# Mutations in a minibinder against a DUF4440 protein

An arginine projects from a strand of the target, a DUF4440 domain-containing protein from Alphaproteobacteria, into a site lined with phenylalanines and bordered by polar loops. All structures and binding outcomes here are computed predictions, not measurements.

Target: MSTLEIVTKEIVDLHDFFTQWFNGTVERDQLAPRFLSHLDDNVIFIPPEGHILTGDMLKGGFDSGYGSNTDFRIEIRDVAIRQEIGDLVMATYTEWQIGATQSAHKNARVTSVLMKMTTPVTWLHIQETWLPDSVRDAGSFDF

Starting binder: DLEEMIIAALNSPDKEEGLKKIIEYIEDLLEEMDDDPDAEEENPLSKRQLEIFLEKVKETLKKYQEGDEEDAEEALYKLYYFYLIIIYFL

Backbone model:
Amino acid sequence: MSTLEIVTKEIVDLHDFFTQWFNGTVERDQLAPRFLSHLDDNVIFIPPEGHILTGDMLKGGFDSGYGSNTDFRIEIRDVAIRQEIGDLVMATYTEWQIGATQSAHKNARVTSVLMKMTTPVTWLHIQETWLPDSVRDAGSFDF
Amino acid sequence: DLEEMIIAALNSPDKEEGLKKIIEYIEDLLEEMDDDPDAEEENPLSKRQLEIFLEKVKETLKKYQEGDEEDAEEALYKLYYFYLIIIYFL
């Protein structure tokens, strides 16, 4: 498989897991093999609002959040490899959501990720930015 | 708002009182949503999300009341992380 194919599958599979986790349709024992085991011990996640979330914060929040959002749907688009340096890959993608919160029912973001091409792929850093309103409003939410 | 109340409880010398205030706030909000169908649309969290959050706040308060302070403090941080995940990660 190409780097693009491996990275695309990883991103899609993880976000499919997020949907399943928050709608409660996956067994709770899948948190570790489907998500936590893919995270570097020092992973940092930065949502568009600029909070700095650690792996422990992600684990604690996910533990509490199982089955908390049955309307949540995600579609991944526009996966692109930006840099490859040894086994490190920088990629970008867009994430399109329905039902995340009541006040932001339809939203879209661009995400930058740093990954290590281990088996499974290891996520080192995730940073998100809201897509411009004009781009979001022109996009399709038929998923 | 709810985030400010959670942070206030985390920083309070009286965690039980902070948690009781959060419970009262969420219960009042849920009652408002029962009385006014438009109230839910104005809130960042759905009625279902608030109900789940309320249950976990009550569980955390019970841990403090039973003297399981170390477990209760861990649960309180997990409440905050849950809030951050729902509002910002999703």

The 90-residue binder lays its C-terminal helix across this site, where its backbone hydrogen-bonds to that arginine, R109. Each variant is compared with its parent, the best design so far.

## E42Q/I85V/F89L/L90Q

Binder I85, F89 and L90 lie against a hydrophobic patch that includes target F22, F45, L58 and F62, while E42 has no steady contact. The variant scores above the start and becomes the parent. V85 and L89 stay on the patch, L89 adds a backbone hydrogen bond to target Q97, and Q90 bonds to target N69 and T101. Smaller side chains may seat the helix better, although no mutation is isolated.

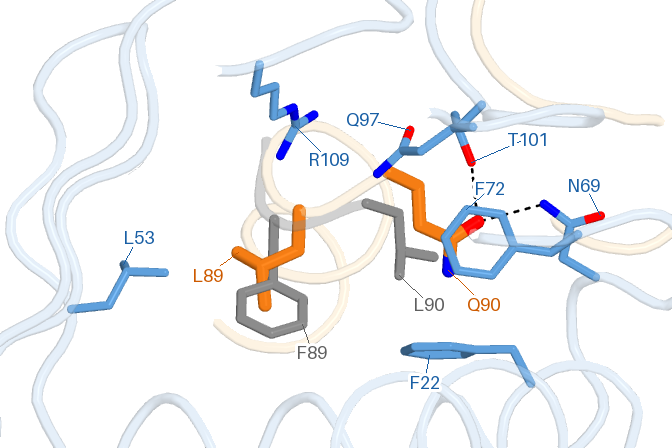
F89L and L90Q near target F22, N69, Q97 and R109, with old side chains gray, new ones orange and target residues blue. The close-ups each come from a single predicted structure, whose polar contacts are dashed; some don't hold up in repeat predictions, and the text doesn't count them.

## K56N/I87Y

Binder K56 rests on target S64, and I87 makes a backbone hydrogen bond to target Q102. This pair scores above the parent and is carried forward. Y87 keeps the bond and lies against target T101 and Q102, while N56 only grazes S64. The ring's added packing is a plausible source of the gain.

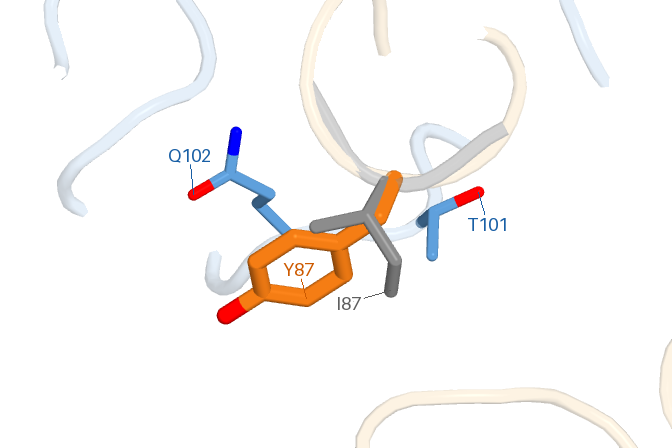
I87Y beside target T101 and Q102.

## Q49V/L89D

Binder Q49 hydrogen-bonds to target T101, and L89 contacts target F45. The result scores far below the parent. V49 loses the hydrogen bond. D89 forms a salt bridge with target R109 but also sits near target E128, so repulsion and the cost of burying a charge may outweigh that attraction.

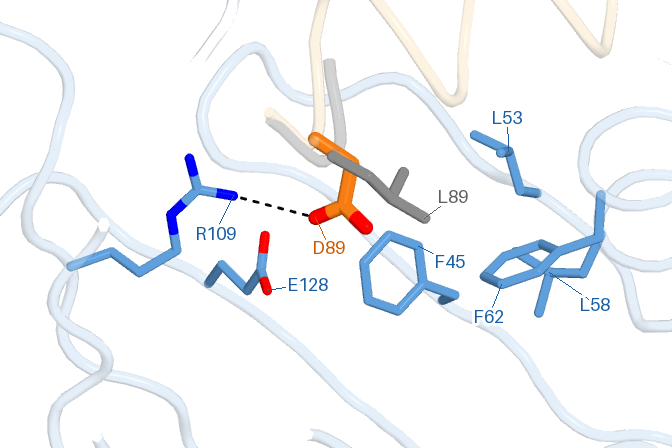
L89D among target F45, R109 and E128.

## R48W/F82Y

Binder R48 bonds to the backbone of target G67 and touches T70, while F82 covers target S64 and G65. Together the mutations score far below the parent. W48 keeps the bond but leaves T70, and both new rings reach target S68. The extra bulk may fit poorly here.

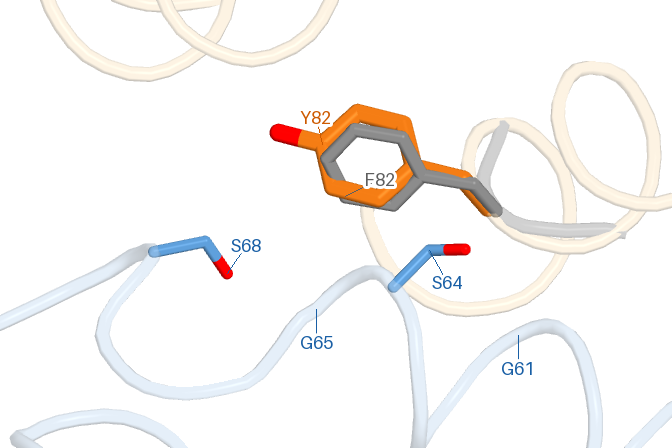
F82Y against target S64, G65 and S68.

## L45I/L89T

Binder L45 brushes target T101, and L89 sits against target F45. The variant scores below the parent. Contacts are essentially unchanged and do not explain the drop, though small, polar threonine may suit the aromatic patch less well than leucine.

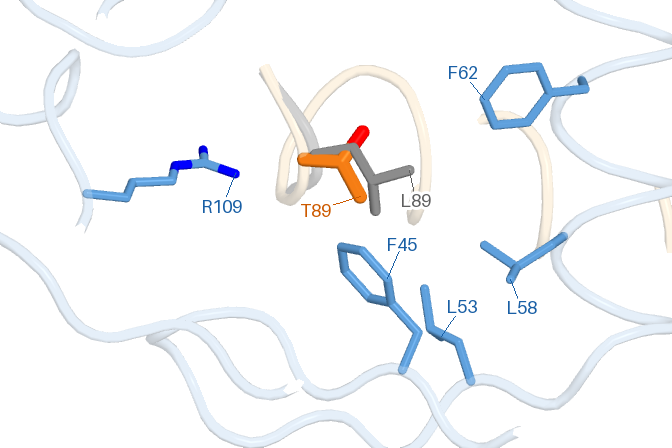
L89T near target F45, F62 and R109.

## P44Y/Y88H

Binder P44 lightly touches target T101, while Y88 lies across target P47, E49 and H51. These changes score far below the parent. Y44 remains peripheral, and H88 adds hydrogen bonds to target E49 and H51. Those bonds may be a poor substitute for tyrosine's larger surface.

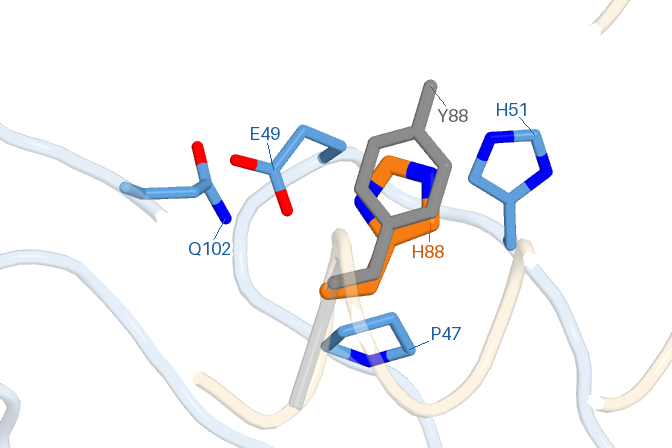
Y88H beside target P47, E49 and H51.

## P44V/Q90E

Binder P44 grazes target T101, and Q90 hydrogen-bonds to target N69 and T101. The pair scores below the parent. V44 gains packing on target T101 and Q102, but E90 bonds to target S68 instead of N69, and backbone bonds from binder 90 to Q102 and from 89 to R109 disappear. A charge here may disturb the terminal network.

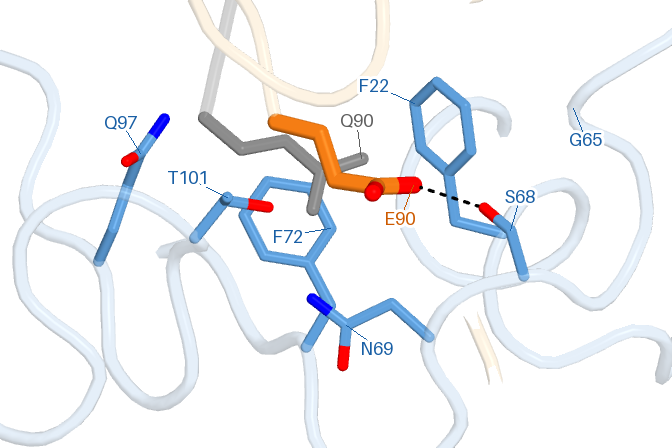
Q90E among target S68, N69, F72 and T101.

## E3I/P44I/R48M/I86K

Binder E3 and P44 skim target H51 and T101, respectively. R48 bonds to the target's G67 backbone, and I86 makes a backbone bond to T101. The combination scores far below the parent and yields no reliable binding geometry. Losing the arginine or adding charge at 86 could contribute, but the cause is unresolved.

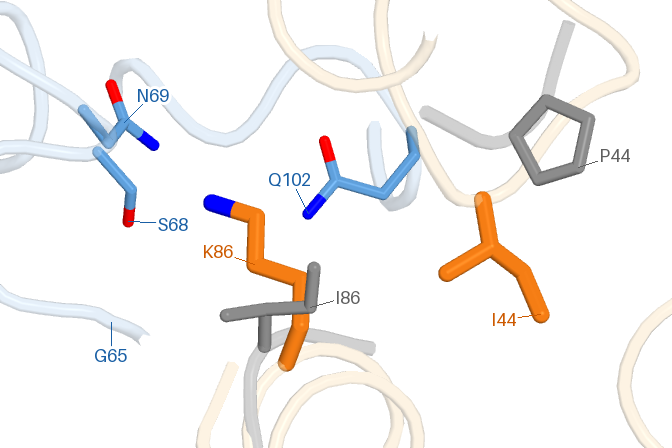
I86K and P44I with target G65, S68, N69 and Q102.

## E4A/K78N

Binder K78 touches target G60 and forms a salt bridge with D63, whereas E4 has no lasting partner. The variant scores level with the parent, which is retained. N78 only brushes target G60 and S64, suggesting that the salt bridge contributes little.

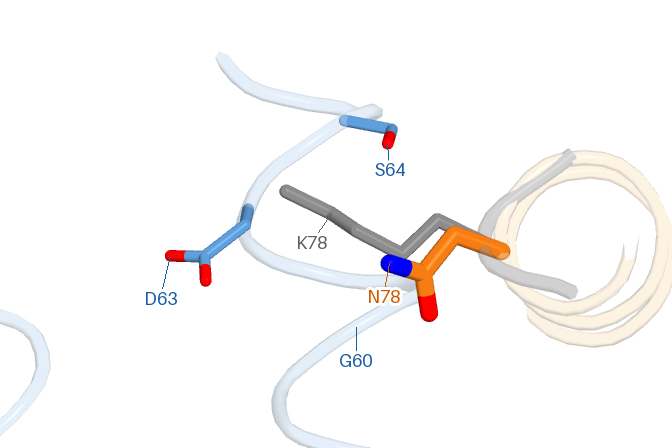
K78N near target G60, D63 and S64.

## E3L/Q49M

Binder E3 grazes target H51, while Q49 contacts target S68 and hydrogen-bonds to T101. With both replaced, the design scores far below the parent. L3 has no steady contact, and M49 rests on target N69. As with Q49V, the missing T101 bond is a likely cost.

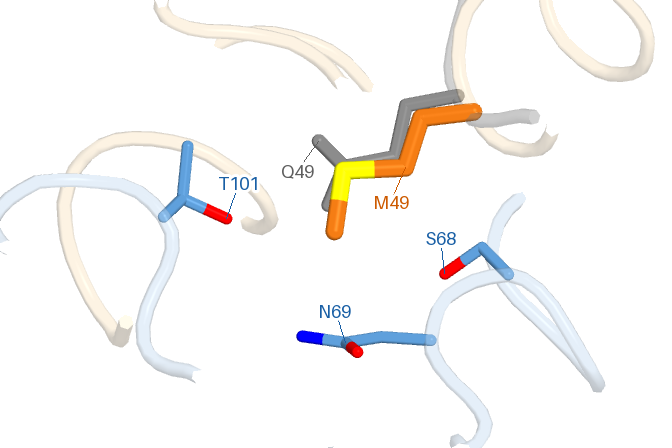
Q49M beside target S68, N69 and T101.

## D71G/F82L

Binder F82 lies on target S64 and G65, and binder D71 makes no stable contact. This variant scores above the parent and replaces it. L82 keeps the S64 contact, while G71 stays off the interface. Given the F82Y result, a smaller side chain may fit this target helix better, but an effect of G71 cannot be excluded.

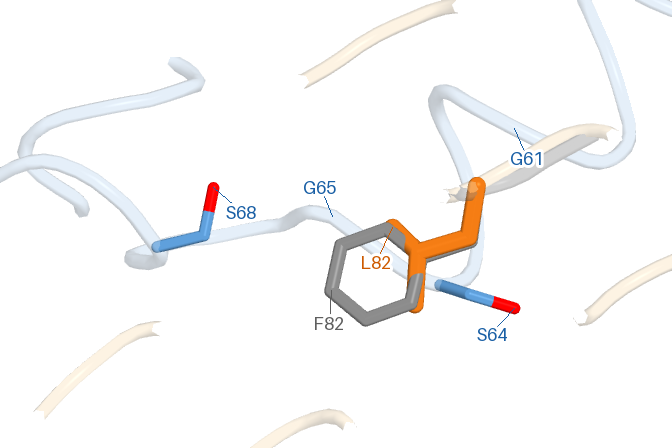
F82L against target G61, S64 and G65.

## E3L/Q49M/V85I/Y87I

Binder E3 brushes target H51, and Q49 bonds to target T101. V85 meets target F22, G61 and F62, and Y87 covers T101 and Q102. The set scores far below the parent. M49 loses the bond, I87 loses the ring's packing, and I85 exchanges target F22 for L58. E3L/Q49M caused a large drop earlier and may account for this one.

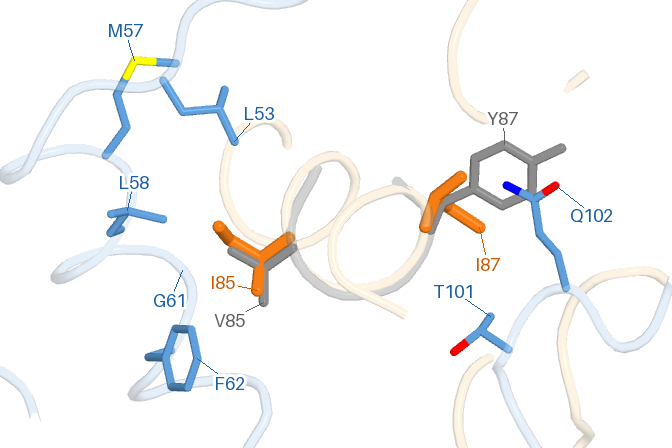
V85I and Y87I with target L58, F62, T101 and Q102.

## L45M/F53M

Binder L45 just reaches target T101, and F53 has no regular target partner. The variant scores about the same as the parent and is not kept. M45 remains marginal and M53 makes no steady contact; hydrogen bonds gained and lost elsewhere may balance.

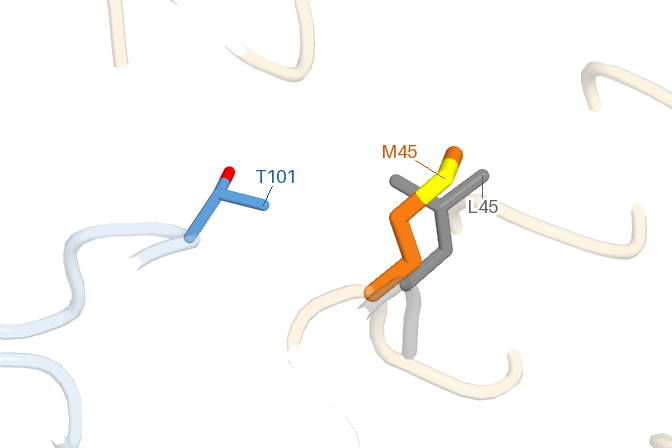
L45M near target T101.

## Y64F/Y77K

Neither Y64 nor Y77 of the binder steadily engages the target. Their replacement scores on a par with the parent, which stays. F64 and K77 also lie outside the interface, probably explaining the tolerance.

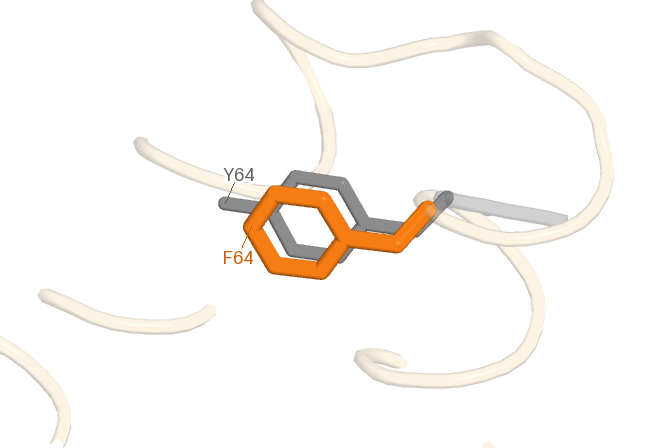
Y64F, with no target residue close enough to draw.

## D1S/K58R

Binder D1, at the N-terminus, and K58, in the fourth helix, lack persistent target contacts. The pair scores even with the parent and is set aside. Neither S1 nor R58 picks up a partner, consistent with the neutral outcome.

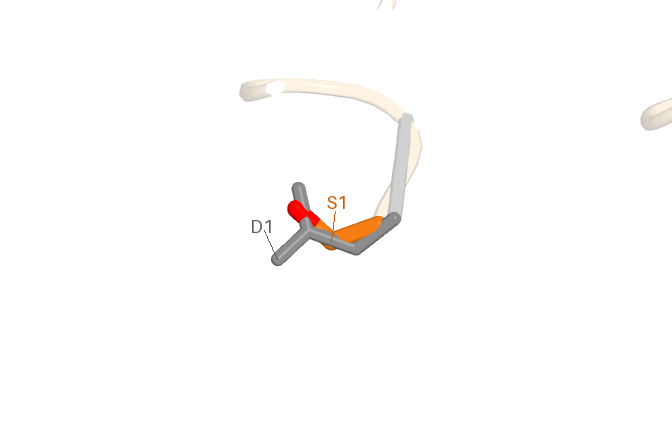
D1S, with no target residue in drawing range.

## R48F/Q49A/N56S/Y87R

Binder R48 and Q49 hydrogen-bond to target G67 and T101, N56 skims target S64, and Y87 lies on target T101 and Q102. This variant scores far below the parent. R87 gains a salt bridge with target E49, but the bonds from 48 and 49 vanish and the binder shifts, losing packing at its I52 and L84. The lost bonds may help hold the binder in position.

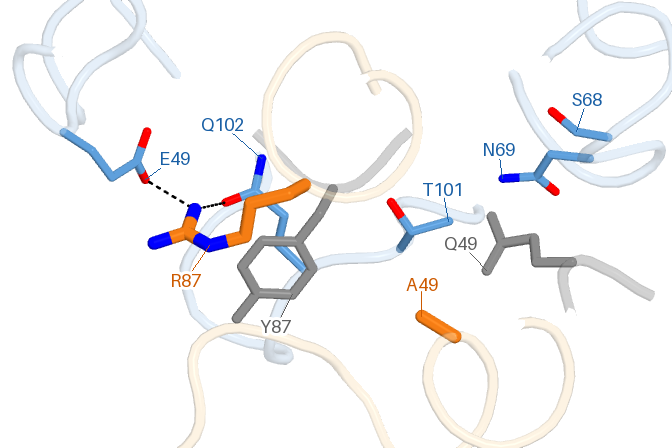
Y87R and Q49A near target E49, T101 and Q102.

## L45S/V85I

Binder L45 lightly contacts target T101, and V85 sits against target F22, G61 and F62. The mutations score below the parent. S45 hydrogen-bonds to target N69 and D71, and I85 adds target L58, but binder Y87 loses its packing on Q102. Isoleucine may be too bulky here, consistent with the earlier variants at 85.

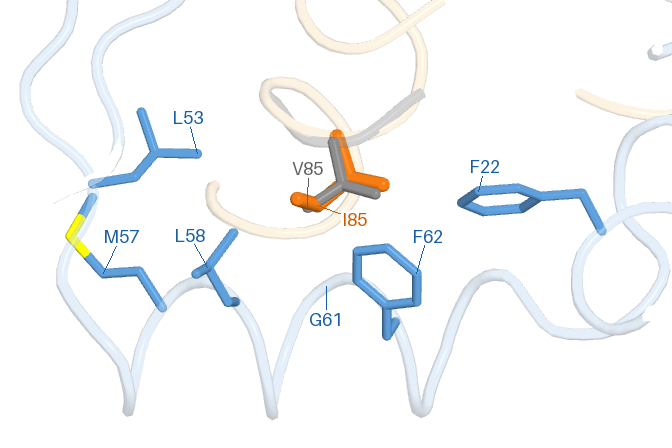
V85I among target F22, L58, G61 and F62.

## Y80F/L84D/Y87E/Y88I

Binder Y80 grazes target H51, and L84 contacts target H51 and L53. Y87 covers target T101 and Q102, and Y88 covers target P47, E49 and H51. The design scores far below the parent, and its placement on the target is uncertain. Removing the rings at 87 and 88 while adding acids near target E49 plausibly disrupts the interface.

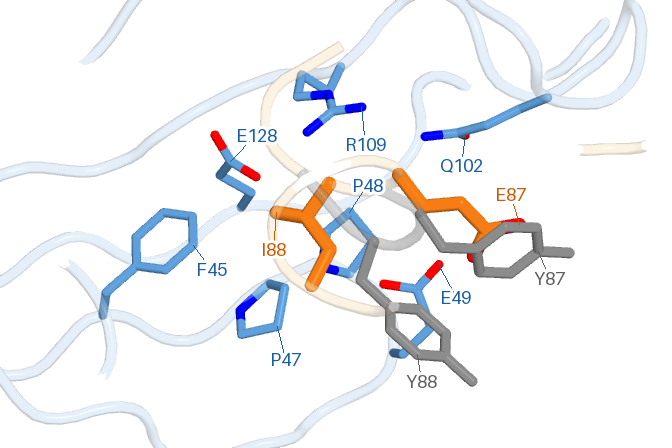
Y88I and Y87E with target P47, E49, Q102 and R109.

## A39V/E55K

Binder A39 and E55 have no sustained contact with the target. The variant scores level with the parent and is not adopted. V39 and K55 remain off the interface, and a contact between binder R48 and target T70 returns without evident benefit.

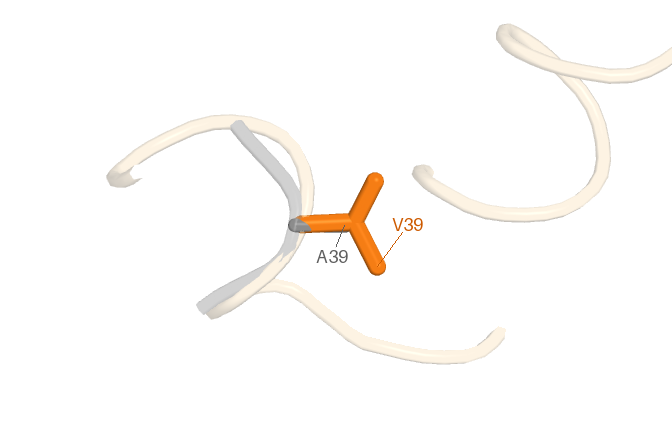
A39V, with no target residue near enough to show.

## What the target wants from a binder

The best design carries E42Q/K56N/D71G/F82L/I85V/I87Y/F89L/L90Q. It scores far above the start, and its interface is predicted with confidence.

Final binder: DLEEMIIAALNSPDKEEGLKKIIEYIEDLLEEMDDDPDAEEQNPLSKRQLEIFLENVKETLKKYQEGDEEGAEEALYKLYYLYLVIYYLQ

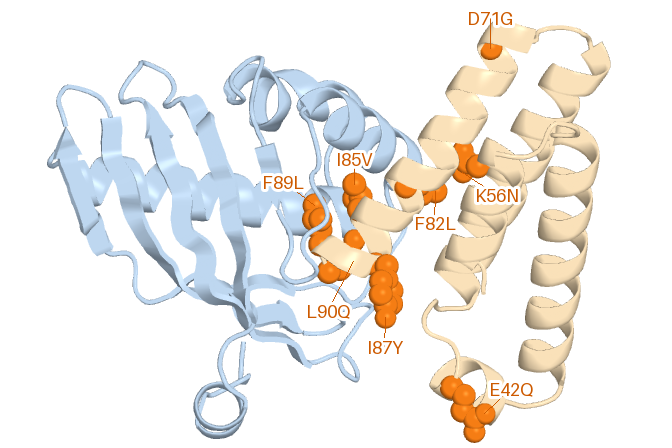
The final complex, with the target pale blue, the binder pale orange and side chains that differ from the start as orange spheres.

The predictions favor an interface carried by binder positions 81 to 90, although mutations made in groups leave individual preferences tentative. Moderate aliphatic side chains suit the center: L82 on target S64, L84 on target H51 and L53, V85 on target F22, G61 and F62, and L89 on target F45 and P47. Tyrosines at 87 and 88 cover the flanking loops, while the backbone at 88 and 89 engages target R109.

At the rim, the models prefer hydrogen-bonding side chains: binder R48 for the target's G67 backbone, and neutral glutamines at 49 and 90 for target T101 and N69. They disfavor nonpolar replacements at 48 and 49, extra bulk at 82 and 85, loss of either tyrosine at 87 or 88, and acids at 89 or 90, even when a new salt bridge or hydrogen bond forms.